# A minibinder on the strands and loops of a Rieske-type protein

The surface covered by this minibinder was a patch of strands and loops on a Rieske-type protein from Halobacteria, where acidic and basic side chains lay among aromatic and aliphatic ones. The structures and binding outcomes described here all came from computation, and none was measured.

The target sequence: MTKHTVASVDEIPEGEVMGVEVDGIEIAIVNIGGEFYGIQNVCLHRRQRLHTATQERINEEDCITEGPGVINQEECWMTCPGHDWKFDLKTGENPATGKRMRTFEVSTEDNEIQVEI

The starting binder, 90 residues long: GRHNRNLSRRFIRRLRRLYRIVARRFGINEDDFEDFLDNNYFEDEADAYMDGQSFGIKQLVRLGKATLEVRLAFIDAMESTYRRMFILGQ

This is the structural model for those sequences.
Amino acid sequence: MTKHTVASVDEIPEGEVMGVEVDGIEIAIVNIGGEFYGIQNVCLHRRQRLHTATQERINEEDCITEGPGVINQEECWMTCPGHDWKFDLKTGENPATGKRMRTFEVSTEDNEIQVEI
Amino acid sequence: GRHNRNLSRRFIRRLRRLYRIVARRFGINEDDFEDFLDNNYFEDEADAYMDGQSFGIKQLVRLGKATLEVRLAFIDAMESTYRRMFILGQ
């Protein structure tokens, strides 16, 4: 496992998400109350990116939301903007079914956000 | 549908009932769900549930009812009804 610096803490305000790429892996970095979570950015459903609904998304279908998915800070989950599939940011799981997205260890050091592989 | 022979008949019956219950609470047409199930392939029961939720959200969008609050309430209603029917056996 190798740590990779992906952003400064200031680049991702509370309640926001940023898409990053580390060794060809797309990761959504989410700030929940000053704590950072990492989840695979490509939704397991139709490959829609969690952090945006732009023309660069993998899936060309219309998204339910125009920007990133919905982030719930109190309950620590996020939706995919494609079809509102909900994923727990701690486990990567859909709460009803247990369908799971990959999660990543995220830490901060010297005002920088680091992701382990 | 022919596409979903890999899913149990009991599961499909319960999913239809779940959708009907939630759809009625949100004023969306429940009758289109049968065609949705017949016209789509689902890898497993989890996918069928999650796609069914998305189908319902899409109906809310089409009716101009899909505010953030309504979408989250719909998701919560689907989840709580799913838990009651599939996990708690009610």
């Amino acid at each position: 496992m190798t740590k990779h610096t992906v952003a400064s803490v200031d680049e991702i305000p509370e309640g926001e998400v940023m898409g990053v790429e580390v060794d060809g892996i797309e990761i959504a970095i989410v700030n929940i109350g000053g704590e950072f979570y990492g989840i695979q950015n490509v939704c397991l459903h139709r490959r829609q990116r969690l952090h945006t609904a732009t023309q660069e998304r993998i899936n060309e279908e219309d998204c339910i939301t125009e920007g990133p998915g919905v982030i719930n800070q109190e309950e620590c989950w996020m939706t995919c903007p494609g079809h509102d599939w909900k994923f727990d940011l701690k486990t990567g799981e859909n709460p009803a079914t247990g369908k799971r997205m990959r999660t990543f260890e995220v830490s901060t050091e010297d005002n920088e956000i680091q992701v382990e592989i | 549908g022919r596409h979903n022979r890999n899913l149990s008949r009991r599961f499909i019956r319960r999913l239809r009932r779940l959708y009907r219950i939630v759809a009625r609470r949100f004023g969306i047409n429940e009758d289109d769900f049968e065609d949705f199930l017949d016209n789509n392939y689902f890898e497993d029961e989890a996918d069928a549930y999650m796609d069914g939720q998305s189908f319902g959200i899409k109906q809310l969008v089409r009716l101009g009812k899909a505010t953030l609050e309504v979408r989250l309430a719909f998701i919560d209603a689907m989840e709580s009804t799913y838990r009651r029917m599939f996990i708690l056996g009610q």

The binder met the patch mainly with its third and fourth helices. Each candidate made one change to the parent sequence, meaning the best design up to that point, and was compared with it.

## Helix 3 and the target's Ala96–Lys99 loop

We began with Tyr49Phe, and the predicted effect was positive. The binder's phenylalanine rested on the target's Ala96 and Thr97, as tyrosine had, so the hydroxyl seemed dispensable. Elsewhere, binder Glu79 gained contact with target Ala96, while binder Gln53 lost its hydrogen bond to the backbone of target Asp84. This candidate became the parent sequence.

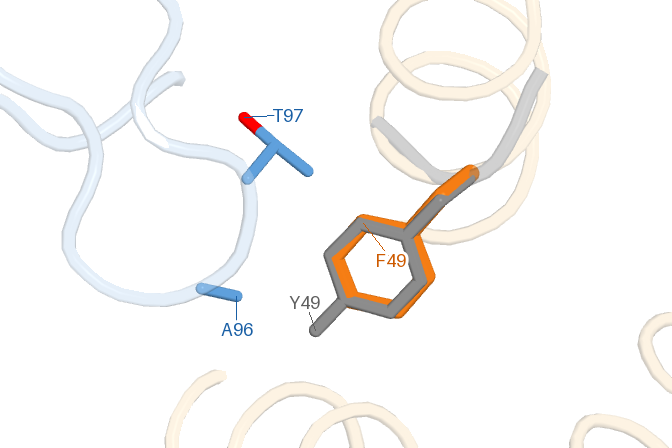
Tyr49Phe beside target Ala96 and Thr97, with the old side chain in gray, the new one in orange and target residues in blue. In every panel, a dashed line is a polar contact in that particular model; only those that persist from model to model count as bonds in the text.

Next door, Met50Phe was predicted to bind far more weakly. Methionine had lain against the target's Trp85, Asn94, Thr97 and Lys99, with a backbone hydrogen bond to Trp85. With phenylalanine, the binder could not be placed reliably. Perhaps a rigid ring could not follow the contours that a flexible chain had.

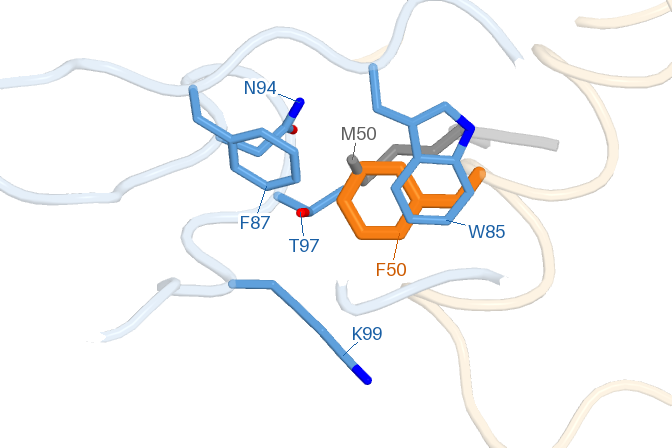
Met50Phe among target Trp85, Phe87, Asn94, Thr97 and Lys99.

## Around the target's Ile64, His83 and Asp84

On helix 4, Arg71Leu made binding much less likely, by the model. Arginine had done double duty, leaning on the target's Ile64 and forming a salt bridge with its Asp84. Leucine offered a hydrophobic surface but no charge, and no dependable binding arrangement emerged.

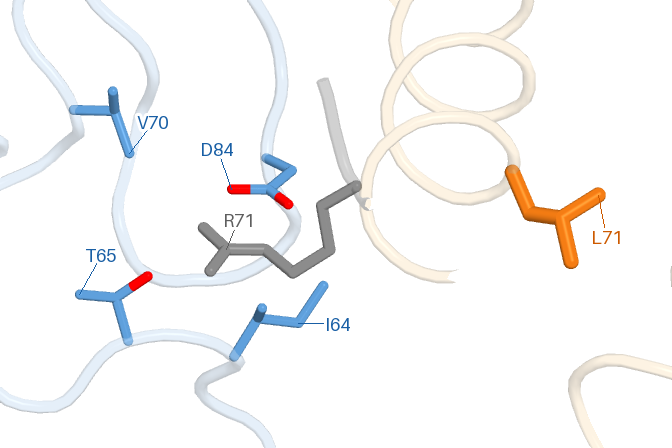
Arg71Leu laid onto the parent's pose, near target Ile64, Thr65, Val70 and Asp84.

Back on helix 3, Ser54Tyr had a strongly negative predicted effect. Serine had nestled against target His83, hydrogen-bonding to its backbone and to target Trp85. Tyrosine instead bonded to the backbone of target Asp62 and touched Asp62, Ile64 and His83. Meanwhile, binder Phe49 left target Thr97, and binder Met50 lost its bond to target Trp85 and its contact with Asn94. The large ring seemed to have nudged the helix out of its seat.

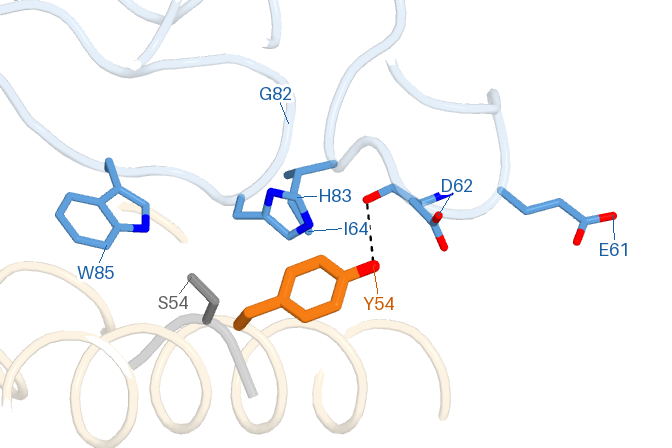
Ser54Tyr with target Asp62, Ile64, His83 and Trp85.

With Lys58Pro, predicted binding was far weaker. Lysine had only grazed the target's Asp62 and His83, yet the proline candidate had no trustworthy position on the target. Proline lacks the amide hydrogen that helical bonding uses, so distortion of helix 3 was a plausible cause.

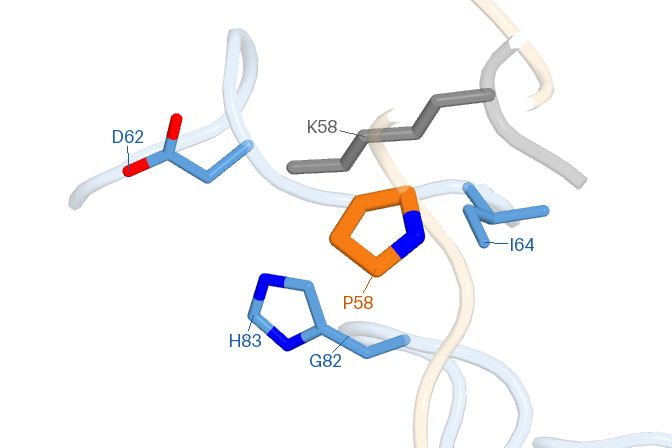
Lys58Pro laid onto the parent's pose, near target Asp62, Ile64 and His83.

Returning to the binder's arginine, Arg71Asp was much less likely to bind, by the model, and its placement was uncertain. The change put a short acid where arginine had paired with the acidic target Asp84. Together with the leucine result, this suggested a need for positive charge on a long side chain.

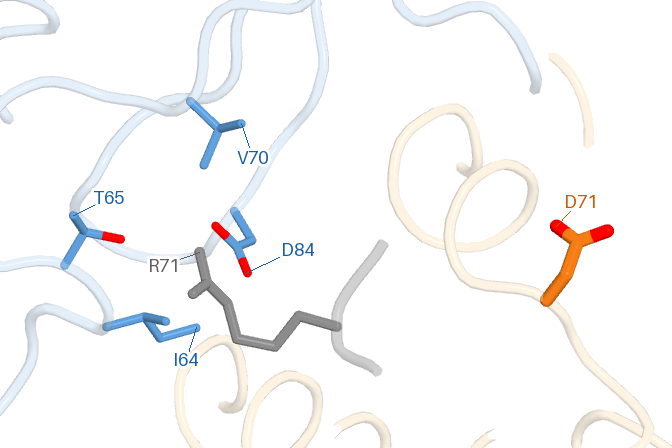
Arg71Asp laid onto the parent's pose, near target Ile64 and Asp84.

## Along the target's Asp84–Lys86 strand

For Ile75Phe, the predicted effect was sharply negative. The binder's isoleucine had sat against target Asp84, and with phenylalanine the model settled on no clear pose. The ring may have been too bulky for the space between helix 4 and the strand.

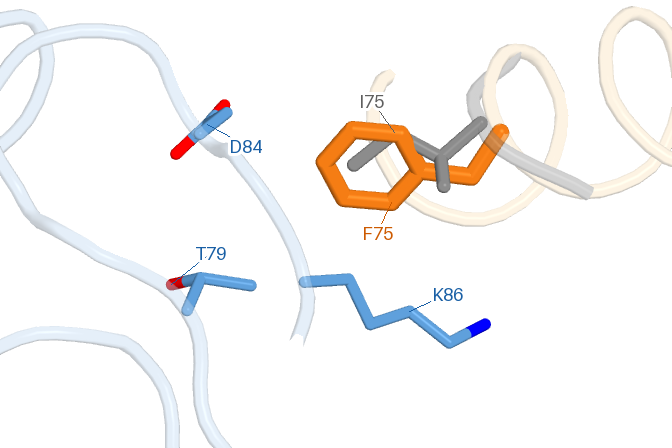
Ile75Phe beside target Thr79, Asp84 and Lys86.

Met50Tyr was predicted to bind much more weakly. Methionine's close fit beside target Trp85 gave way to a complex that could not be modelled with confidence. Tyrosine brought a hydroxyl that could hydrogen-bond, but it presumably shared phenylalanine's awkward shape.

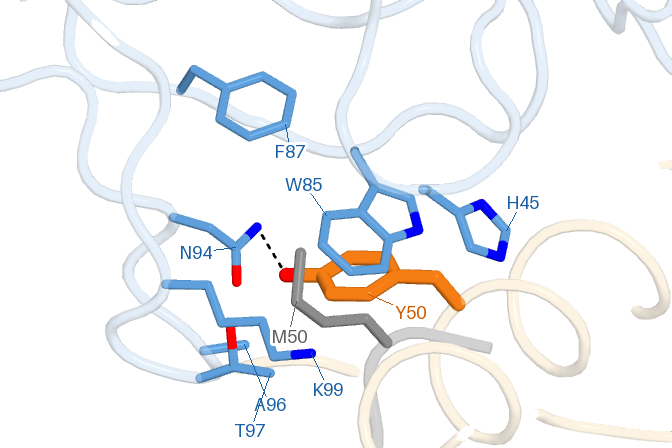
Met50Tyr among target His45, Trp85, Asn94, Thr97 and Lys99.

The change Ile75Gln left the binder far less likely to bind, by the model. Glutamine traded isoleucine's packing on target Asp84 for a hydrogen bond to it, and binder Lys58 picked up contact with target Ile64. But binder Phe49 slipped off target Thr97, and binder Met50 lost its bond to target Trp85 and its contact with Lys99. A new hydrogen bond apparently could not make up for a poorer fit across the interface.

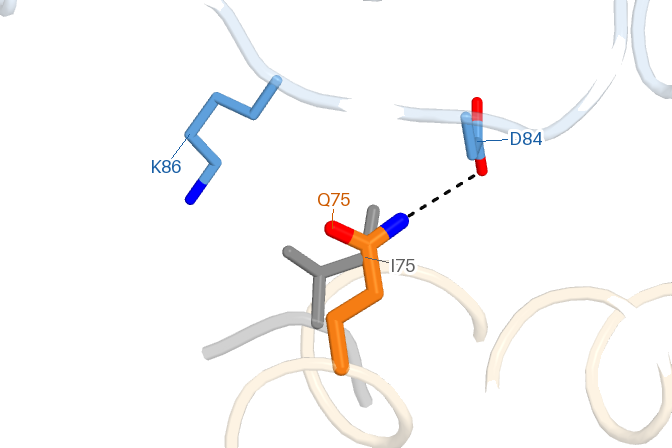
Ile75Gln beside target Asp84 and Lys86.

## The binder's acids and the target's lysines

Further along helix 4, Glu79Arg had a large negative effect on predicted binding. Glutamate had formed a salt bridge with target Lys86 and touched target Ala96. Arginine would have set positive charge against positive charge, and no convincing complex was found.

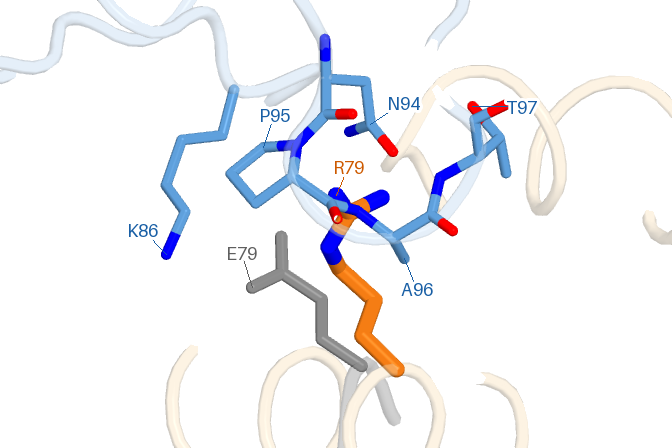
Glu79Arg laid onto the parent's pose, near target Lys86, Pro95 and Ala96.

The uncharged change Glu79Ile was predicted to bind far more weakly, also without a reliable pose. Isoleucine would not have repelled target Lys86, so the simplest explanation for both results was the missing salt bridge.

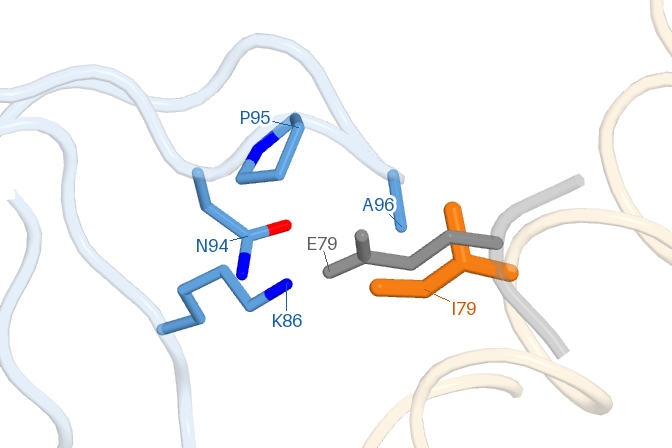
Glu79Ile beside target Lys86, Asn94, Pro95 and Ala96.

On helix 3, Asp47Lys was much less likely to bind, by the model. Aspartate had paired with target Lys99, whereas the lysine candidate's position remained unresolved. Lost attraction and new repulsion could both have contributed, and this change alone could not separate them.

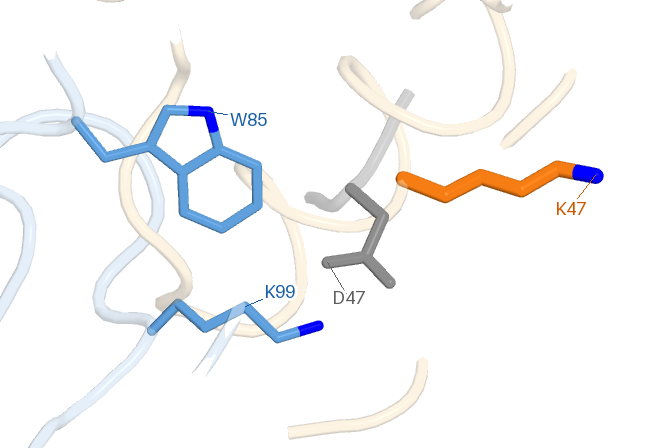
Asp47Lys laid onto the parent's pose, near target Trp85 and Lys99.

## Helix 4 against the target's strand

Ile75Thr produced a strongly negative predicted effect. Threonine gave up isoleucine's packing on target Asp84 and merely brushed Lys86. Binder Ala46 gained contact with target Lys99, but binder Met50 lost it, and binder Ile57 came away from target Asp84. Since aromatic, longer polar and smaller polar replacements had all fared badly, the site seemed to favor isoleucine's particular size and nonpolar shape.

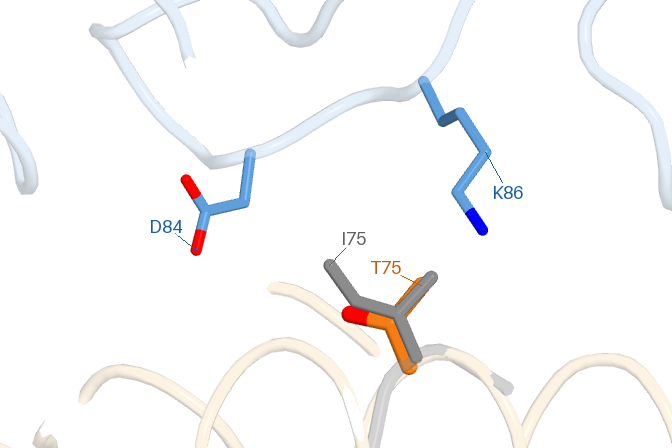
Ile75Thr beside target Asp84 and Lys86.

## Across the binder's helices

On helix 2, Asn39Asp was predicted to bind more tightly. Neither asparagine nor aspartate made lasting contact with the target, so the contacts did not explain the result. The change was kept, joining Phe49 in the parent sequence.

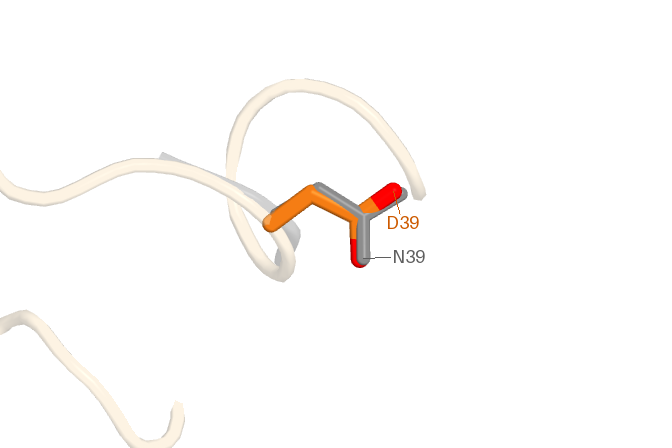
Asn39Asp, with no target residue close enough to be drawn.

Leu72Tyr, on helix 4, made binding far less likely, by the model. Leucine had rested on the target's Val70 and Trp77, but the tyrosine candidate could not be positioned with any certainty. Its longer, polar-tipped ring may have fitted this hydrophobic spot poorly.

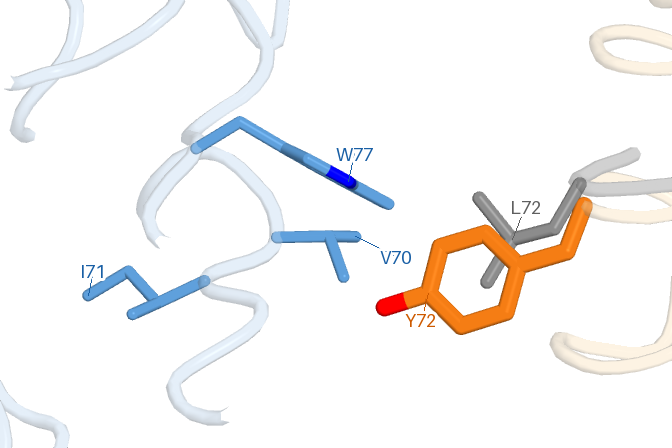
Leu72Tyr beside target Val70, Ile71 and Trp77.

For Gly52Leu, on helix 3, the predicted effect was positive. Neither residue touched the target consistently, and binder Leu72 even lost its contact with target Trp77. Leucine favors a helix much more than glycine does, so it may have steadied the helix carrying Met50 and Ser54. This change was carried forward too.

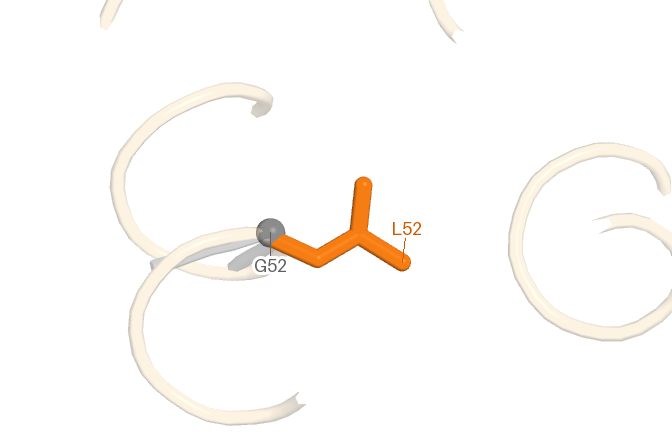
Gly52Leu, with no target residue near enough to appear.

## Helix 3 beside the target's Trp85 and Thr97

Met50Trp was predicted to bind far more weakly. The largest aromatic side chain replaced methionine's contacts around target Trp85, and no credible pose resulted. Phenylalanine, tyrosine and tryptophan had now given the same answer, pointing to a site better suited to a slender, flexible chain.

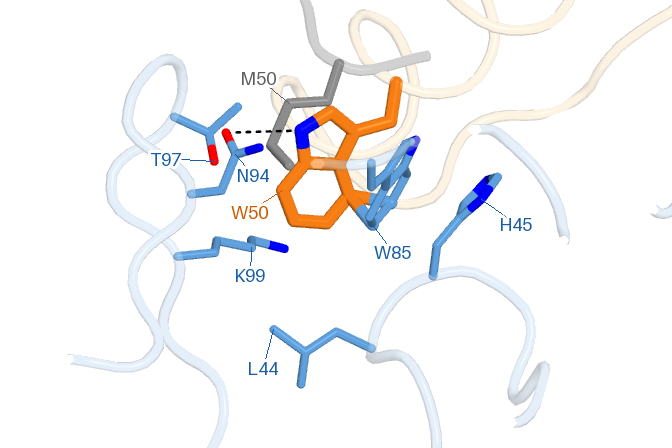
Met50Trp among target Leu44, His45, Trp85, Asn94, Thr97 and Lys99.

With Ala46Leu, the predicted effect was heavily negative. Alanine's methyl group had sat directly against target Thr97, while the leucine candidate had no well-defined placement. There was probably too little room for the extra carbons.

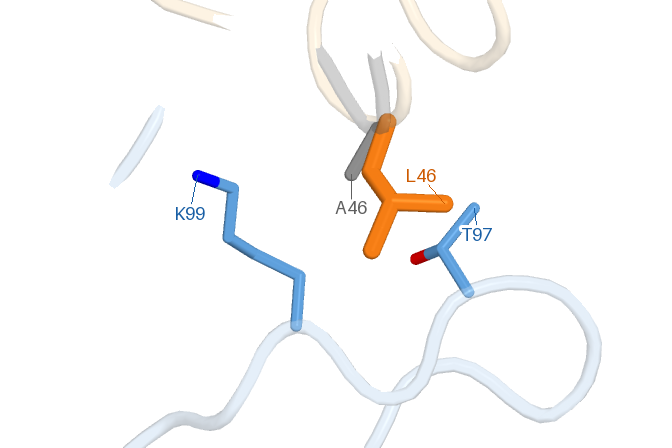
Ala46Leu laid onto the parent's pose, near target Thr97 and Lys99.

## The interface as a whole

The best design combined Asn39Asp, Tyr49Phe and Gly52Leu. It was much more likely to bind than the starting design, by the model, and its interface was predicted with confidence.

Its sequence: GRHNRNLSRRFIRRLRRLYRIVARRFGINEDDFEDFLDDNYFEDEADAFMDLQSFGIKQLVRLGKATLEVRLAFIDAMESTYRRMFILGQ

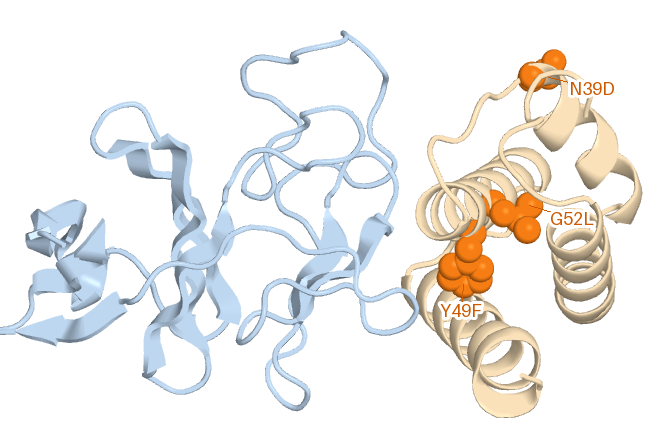
The whole final complex, with the target in pale blue, the binder in pale orange and side chains that differ from the start as orange spheres.

So what did this target want? On helix 3, the predictions favored flexible Met50 against target Trp85, with small side chains nearby: Ala46 at target Thr97, and Ser54 hydrogen-bonding to target His83 and Trp85. The binder's Phe49 covered target Ala96 and Thr97. On helix 4, they favored aliphatic Leu72 at target Val70 and Ile75 at target Asp84.

The predictions also favored complementary charges: binder Asp47 for target Lys99, binder Arg71 for target Asp84, and binder Glu79 for target Lys86. The binder's Asp44 and Asp76 also paired with Lys99 and Lys86, respectively, though neither was varied. Away from the contacts, aspartate was preferred at binder position 39 and leucine at 52.

What the predictions argued against, in the binder, was extra bulk at 46 and 54, aromatic rings at 50, 72 and 75, polar replacements at 75, proline at 58, and the loss or reversal of charge at the salt bridges tested.